# Designing a nanobody against a bacterial peptidoglycan-binding protein

The target was a bacterial peptidoglycan-binding protein, or one domain of it: MSSIHQSEKYGTIDLESVAGLQTALVLLDVDSGEVDGILGPKTREAIKAFQAMAGLTADGVSGPQTRAALDAALTQLAETGL

The starting nanobody, numbered sequentially along its chain: EVQLVESGGGLVQPGGSLRLSCAASGVAFSALVAGWFRQAPGKGREFVATHSGTGSTERTNYADSVKGRFTISRDNAGNSVYLQMNSLRAEDTAVYYCLFLGVSVDSPGPFQTYWGQGTQVTVSS

In silico complex, binder last:
Amino acid sequence: MSSIHQSEKYGTIDLESVAGLQTALVLLDVDSGEVDGILGPKTREAIKAFQAMAGLTADGVSGPQTRAALDAALTQLAETGL
Amino acid sequence: EVQLVESGGGLVQPGGSLRLSCAASGVAFSALVAGWFRQAPGKGREFVATHSGTGSTERTNYADSVKGRFTISRDNAGNSVYLQMNSLRAEDTAVYYCLFLGVSVDSPGPFQTYWGQGTQVTVSS
């Protein structure tokens, strides 16, 4: 199961990595923190906020469903020109 | 089914103001991004403004041609987005479309972009 986002606008983002996860959350304006590769409390809160918007269980854990939703959201941003 | 309904358009003199509203139904949860595009006769659709995030992550973006004159705002509880348009000019004449990036209540699945039907804004003396 691949958790790689690819688009012309954002390039390649490895959503299984903490840095890639943080990059996605910042691009979606759900996280205002820095991409430091460290899964801390702010990153967990951003995951919960995103999960709520996606209709997922807001447990703060980036599982396969959360990663798929992140990829879909980034794809829509890229395709819509937002 | 997702439906976006724009309102608040009309005819206004240069220098005047209008407030556009867009109400969404059928979007599950808060939309990730809400925004406005516009299309003048014979031209392509043009970005106007977006609103994303909440609280400390809130971010607004504007096309250069509208910065300082237009303000986007959003009511997440009501699934509504607004565009306050001040100091209007003839070149602002266009059909204005709202958009929401979100998840449908009726077809839960990946995020999608939904568009309204448009509301006409005409700036003419």

All structures and binding effects here are model predictions, not experimental results.

## Trial 1

V33W, S52H and F111L together sharply reduced predicted binding. In the starting binder, Val33 in CDR1 touched the target's Leu82, Ser52 in CDR2 hydrogen-bonded to its Asp29, and Phe111 in CDR3 covered its Phe50, Met53, Ala54, Ala69 and Ala73. Leucine may have been too small for that greasy patch, but the variant had no reliable placement to inspect.

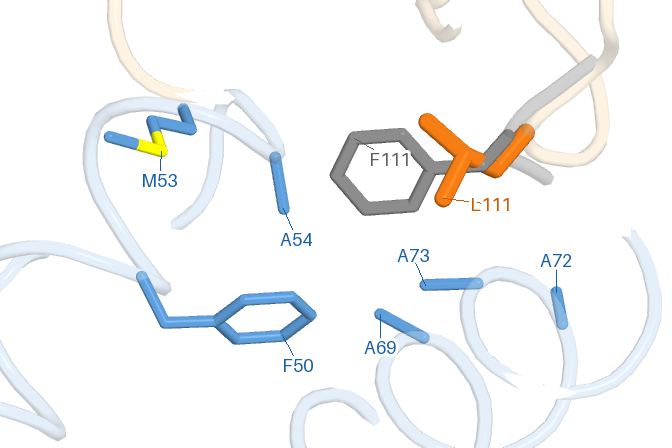
F111L on the earlier design's pose near target Phe50, Met53 and Ala69, with the old side chain gray, the new one orange and the target blue. Dashes in these pictures mark polar contacts in a single prediction; the description keeps to bonds found in a majority of the models.

## Trial 2

Predicted binding was also greatly reduced by L101G, V103Y and F111I. These mutations altered a hydrophobic stretch of CDR3, where Leu101 had rested on the target's Gln76 and Leu77, and Val103 on its Ala54. Glycine removed a side chain and isoleucine replaced a ring, plausibly costing packing, though the binding geometry was uncertain.

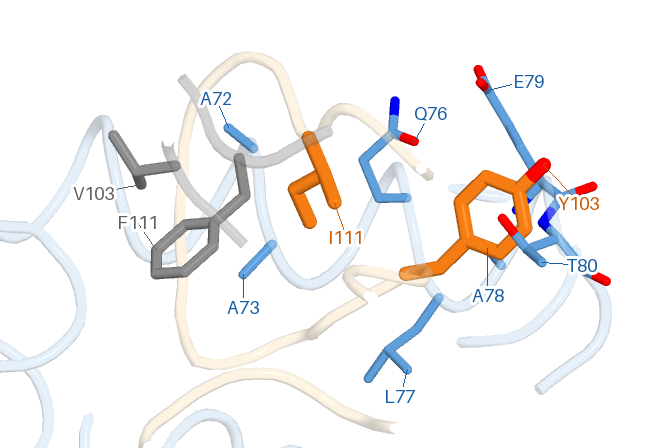
F111I and V103Y on the earlier design's pose, near target Ala73, Gln76 and Leu77.

## Trial 3

F29L, V33R and T57S improved predicted binding, and this variant became the current lead. Where valine had touched only the target's Leu82, Arg33 formed a salt bridge with Asp29, hydrogen-bonded to the backbone of Leu27 and Leu82, and lay against Leu77 and Leu82. Arginine suits such a site, with a greasy stem for leucines and a positive tip for an acid.

The binder's Leu29 gave up phenylalanine's contacts with target Met53 and Gly55, and its Ser57 lost threonine's backbone hydrogen bond to Asp29. Arg33 therefore seemed the likeliest source of the gain, although it was not tested alone.

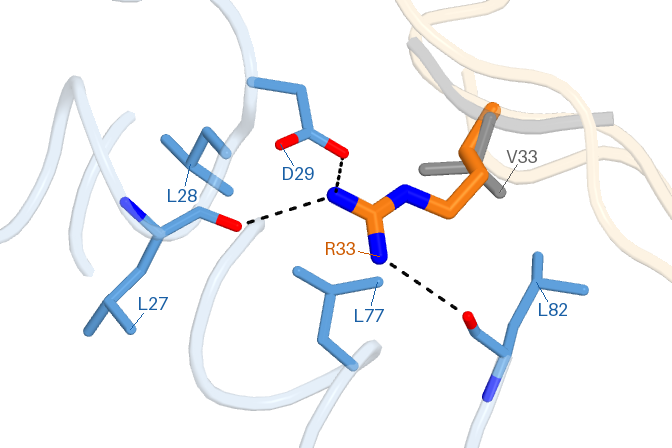
V33R with target Leu27, Leu28, Asp29, Leu77 and Leu82.

## Trial 4

With L32F, L101K and F111L, predicted binding was reduced far below that of the current lead. The binder's Leu32 in CDR1 had touched the target's Leu28 and Met53. No dependable complex emerged, but a charge beside target Leu77 and the loss of the binder's Phe111 ring were both plausible liabilities.

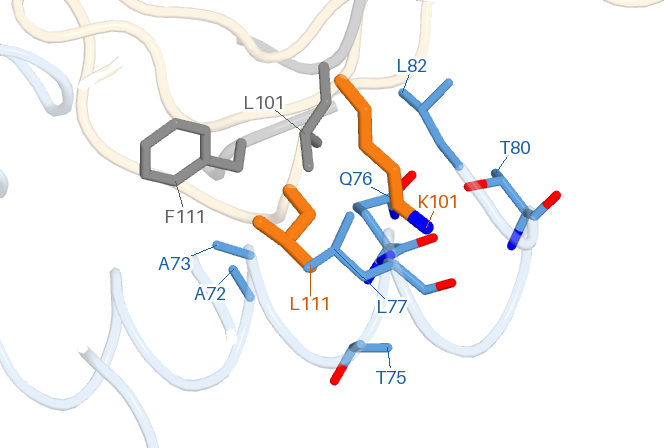
F111L and L101K on the earlier design's pose, near target Ala73, Gln76 and Leu77.

## Trial 5

A34M, T54I and Q112R left predicted binding essentially unchanged and were not kept. In CDR2, Ile54 settled against the target's Met53, which threonine had only grazed, while the binder's Met34 and Arg112 stayed peripheral. The binder's Ser30 lost its backbone hydrogen bond to Met53, perhaps offsetting the new packing.

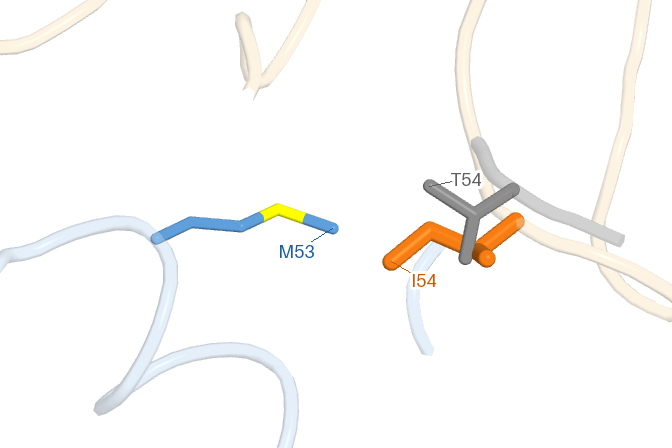
T54I beside target Met53.

## Trial 6

Predicted binding was improved by T54I, P110A and Q112T, giving a new lead. This time the binder's Ile54 reached both Val30 and Met53 of the target. Its Ala110 and Thr112 made little contact, but nearby Gly109 gained a backbone-to-backbone hydrogen bond with target Ala54, and Pro108 met target Gly55. Removing a rigid proline may have let CDR3 settle closer, since T54I had brought no net gain with its earlier partners.

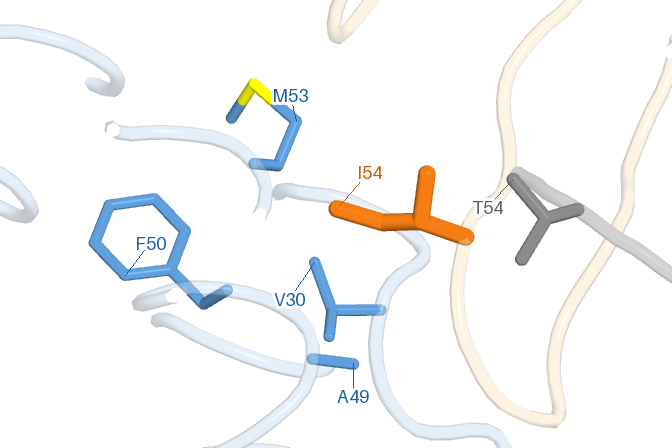
T54I among target Val30, Ala49, Phe50 and Met53.

## Trial 7

S52Q, I54Y and F111H greatly reduced predicted binding. The binder's Gln52 kept the hydrogen bond to target Asp29, and its Tyr54 traded target Val30 for Ala49. His111 retained most of phenylalanine's contacts and even hydrogen-bonded to the target's Ala69 backbone. The contacts hardly explained so large a drop, though burying a polar ring on a hydrophobic patch can be costly.

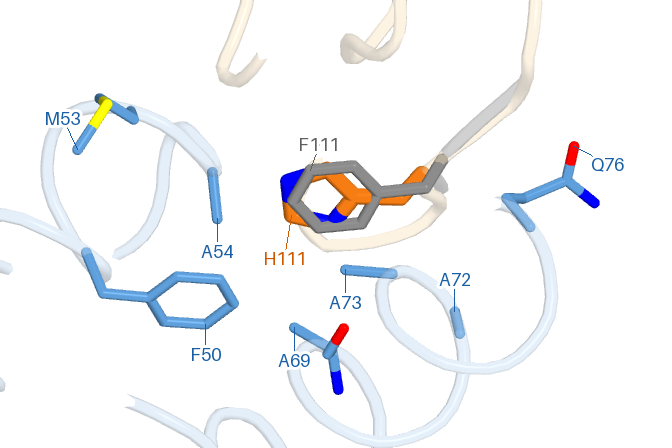
F111H against target Phe50, Ala54, Ala69 and Ala73.

## Trial 8

After A31L, L32W and T50I, predicted binding was about the same, and the current lead stayed. The binder's Trp32 extended beyond target Leu28 and Met53 to Ala73 and Leu77, while its Leu31 made no lasting contact. Ile50 in CDR2 gained packing on target Leu82, but the binder's Arg33 and Leu99 lost theirs. The extra bulk apparently just redistributed contacts.

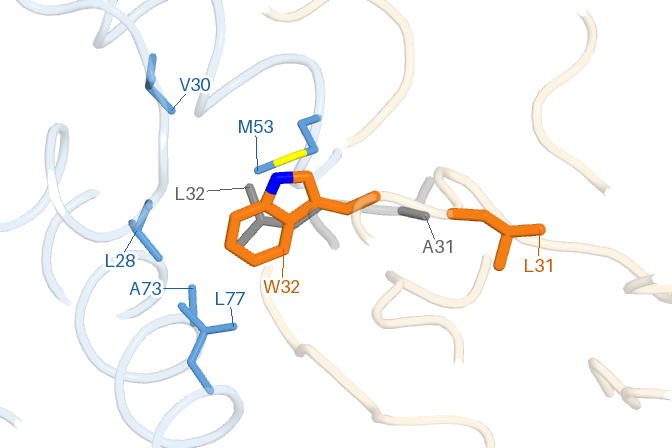
L32W and A31L near target Leu28, Met53, Ala73 and Leu77.

## Trial 9

T50E, G53L and L101W reduced predicted binding severely. The binder's Thr50 had skimmed target Leu82, and its Gly53 had skimmed Asp29. Adding an acid and bulk near that acidic residue, plus a large ring at Leu101's site, may have spoiled the fit, but the variant could not be placed reliably.

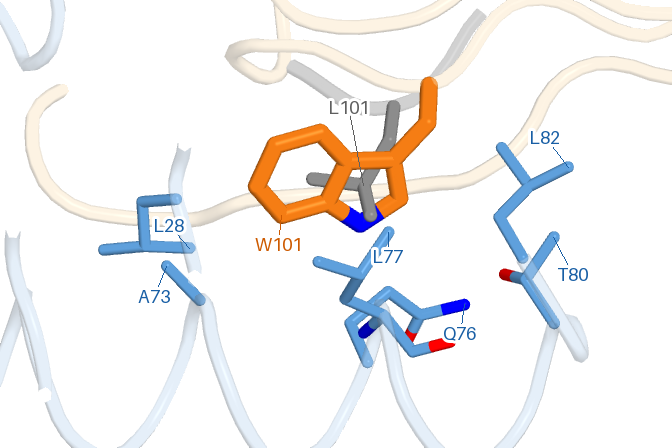
L101W near target Gln76, Leu77, Thr80 and Leu82.

## Trial 10

Predicted binding was much reduced with I54Y, S57N and V103W. The binder's Trp103 spread from target Ala54 onto Phe50 and Met53, exactly the contacts its Phe111 lost, suggesting that the rings competed for one patch. Its Tyr54 also lost isoleucine's packing, and Asn57 stayed at the margin.

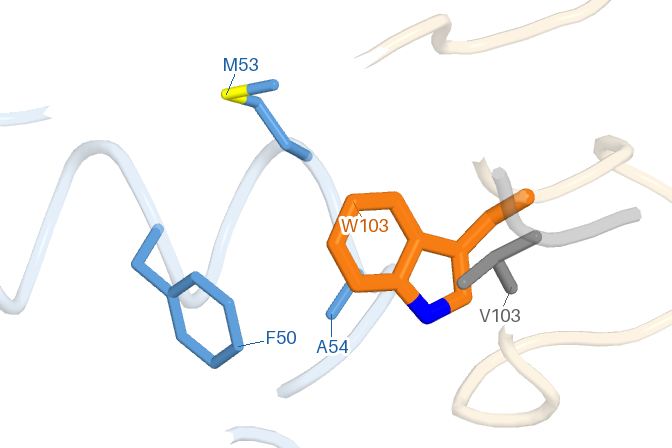
V103W with target Phe50, Met53 and Ala54.

## Trial 11

G35F, V103L and T112F brought a large reduction in predicted binding. All enlarged binder residues, including Gly35 and Thr112, which had merely brushed target Leu82 and Gln76, respectively. Crowding was a possible cause, though no trustworthy complex was available to show it.

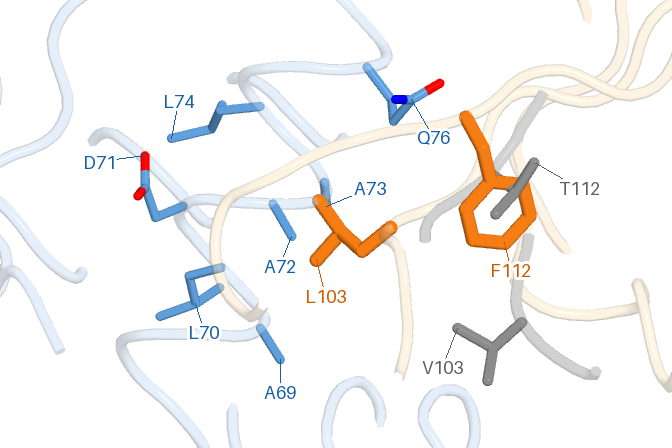
V103L and T112F on the earlier design's pose, near target Ala69, Ala72 and Gln76.

## Trial 12

A31P, A34M and D106G improved predicted binding and were carried into the current lead. The binder's Pro31 only grazed target Met53, and its Met34 and Gly106 made no lasting contact. Its Leu32 gained target Ala73, while several peripheral contacts disappeared. The contacts did not account for the gain, which may have come from stiffening CDR1 or freeing CDR3.

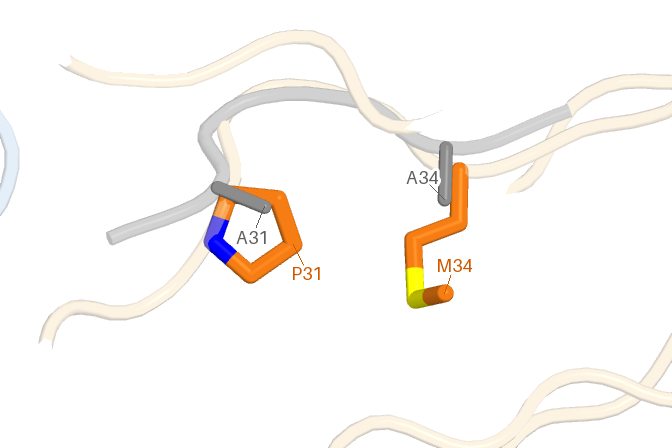
A31P and A34M, with no target residue close enough to draw.

## Trial 13

R33Q, T50V and F111H strongly reduced predicted binding, leaving no credible binding geometry. Glutamine could not reproduce the binder's Arg33 salt bridge to target Asp29, and histidine again put polarity at Phe111's site. Either could have outweighed the modest change at the binder's position 50.

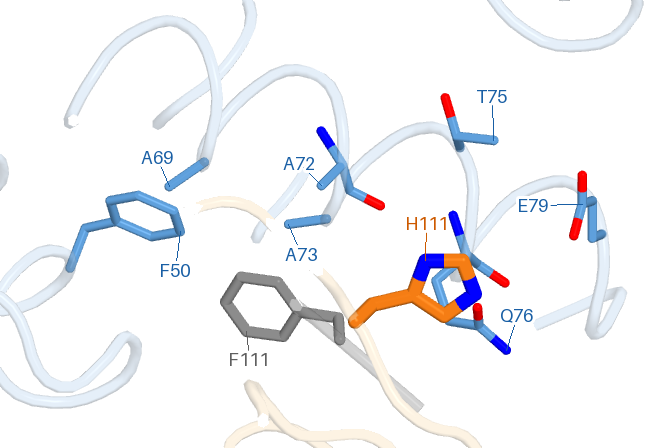
F111H on the earlier design's pose, near target Phe50, Ala69 and Ala73.

## Trial 14

Predicted binding was reduced by S52K, F111Y and T112S. The binder's Lys52 lost serine's hydrogen bond to target Asp29 without forming a salt bridge, and its Arg59 lost packing there. Tyr111 kept most of the hydrophobic patch but lost target Gln76, while Ser112 remained marginal. The smaller drop hinted that tyrosine was a closer substitute than histidine, though the accompanying mutations differed.

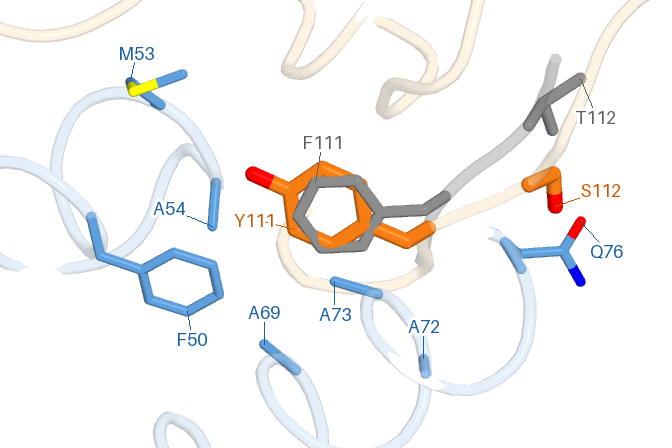
F111Y and T112S near target Phe50, Ala69, Ala73 and Gln76.

## Trial 15

L99Y, L101Q and T113L reduced predicted binding by a wide margin. In CDR3, Tyr99 still touched target Leu82, and Gln101 added hydrogen bonds to target Gln76 and the Ala73 backbone. Leu113, however, could not make threonine's hydrogen bonds to target Gln76 and Thr80, and the binder's Leu32 lost target Leu28 and Ala73. The new polar contacts apparently did not compensate.

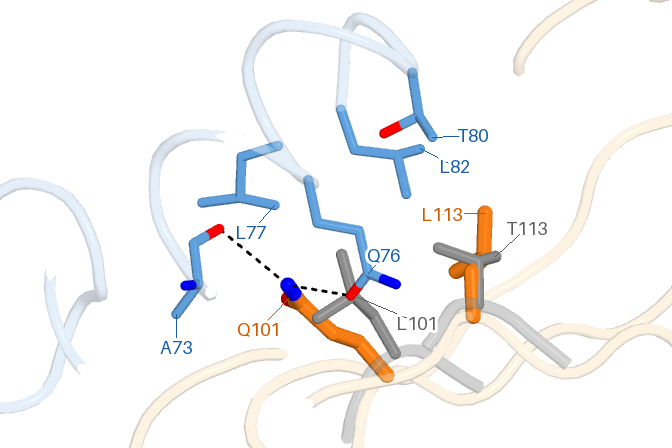
L101Q and T113L with target Ala73, Gln76, Leu77 and Thr80.

## Trial 16

With L29F, S52R and G109N, predicted binding was reduced. The binder's Phe29 regained target Met53 and Gly55, and its Arg52 exchanged a hydrogen bond for a salt bridge to target Asp29. That acid already paired with the binder's Arg33 and Arg59, so another positive charge may have added little. Asn109 lost glycine's backbone hydrogen bond to target Ala54, perhaps because the close approach left no room for a side chain.

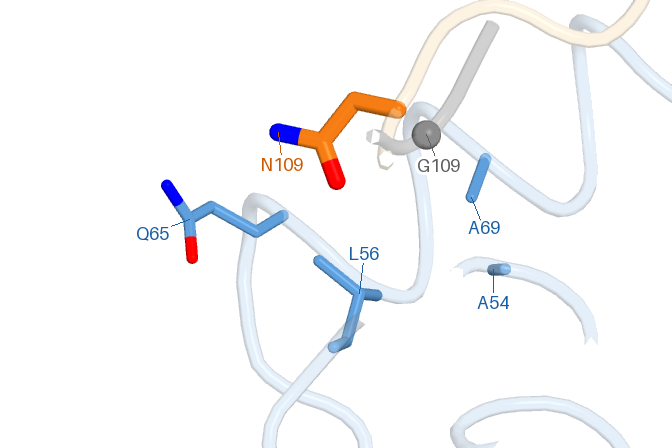
G109N near target Ala54, Leu56, Gln65 and Ala69.

## Trial 17

L32Y, S56K and L99K left predicted binding greatly reduced. The binder's Tyr32 abandoned target Leu28, Phe50 and Ala73 for Met53, its Lys56 made no lasting contact, and its Lys99 put a charge beside target Leu82. Arg33 also lost some of its contacts. Since tryptophan had been tolerated at the binder's position 32, added polarity was a likelier explanation than size alone.

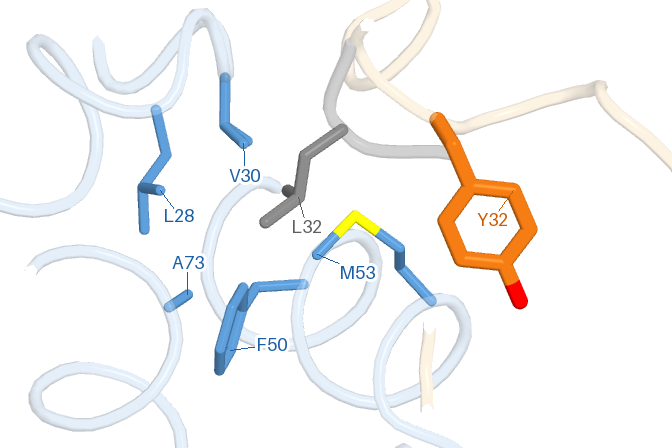
L32Y near target Leu28, Phe50, Met53 and Ala73.

## Trial 18

Predicted binding was heavily reduced by T50F, L101N and V103Y. The binder's Phe50 met target Leu82, and its Tyr103 reached target Phe50, Met53 and Ala69. But Asn101 lost target Gln76, and the binder's Leu32 and Arg33 both shed contacts. Larger rings seemed to have gained surface at the expense of the existing fit.

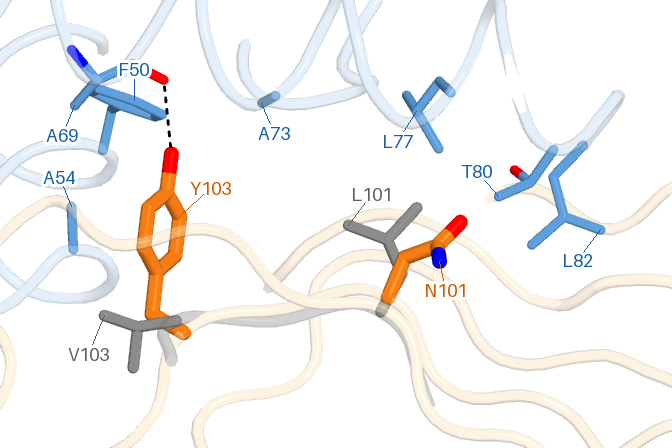
V103Y and L101N near target Phe50, Ala54, Ala69 and Leu77.

## The final design and what the target wants

The best design came from trial 12, with predicted binding greatly improved over the start and a confidently modelled interface. It carried F29L, A31P, V33R, A34M, T54I, T57S, D106G, P110A and Q112T.

Final sequence: EVQLVESGGGLVQPGGSLRLSCAASGVALSPLRMGWFRQAPGKGREFVATHSGIGSSERTNYADSVKGRFTISRDNAGNSVYLQMNSLRAEDTAVYYCLFLGVSVGSPGAFTTYWGQGTQVTVSS

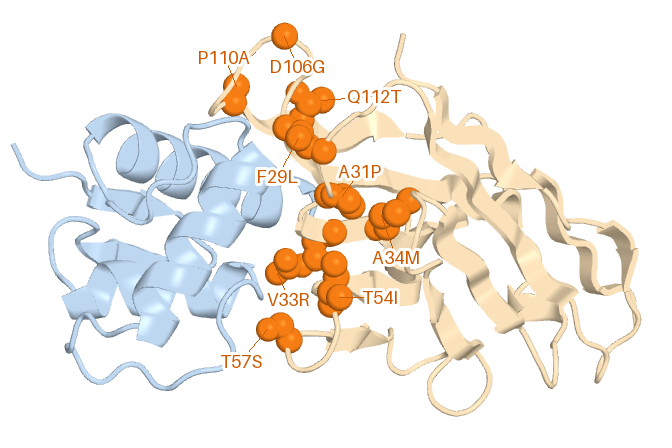
The final complex, with the target pale blue, the binder pale orange and side chains that differ from the start as orange spheres.

Because mutations came in groups, the lessons for single positions are inferences. The predictions favor a hydrophobic center, with the binder's Phe111 covering target Phe50, Ala54, Ala69, Ala72 and Ala73. Moderately sized aliphatic side chains surround it: Leu32 on target Leu28, Leu101 on Leu77, and Val103 on Ala54. The binder's Leu99, Phe37 and Phe47 enclose target Leu82.

They also favor a few well-placed polar groups. The binder's Arg33 and Arg59 pair with target Asp29, its small Ser52 hydrogen-bonds to the same acid, and its Thr113 bonds to target Gln76 and Thr80. Gly109 lets the binder's backbone meet that of target Ala54.

On the binder, the predictions argue against replacing Phe111 or Leu101, enlarging Ser52 or Val103, and putting charges on the hydrophobic surface. Extra contacts were no guarantee of improved predicted binding, especially when they displaced existing ones.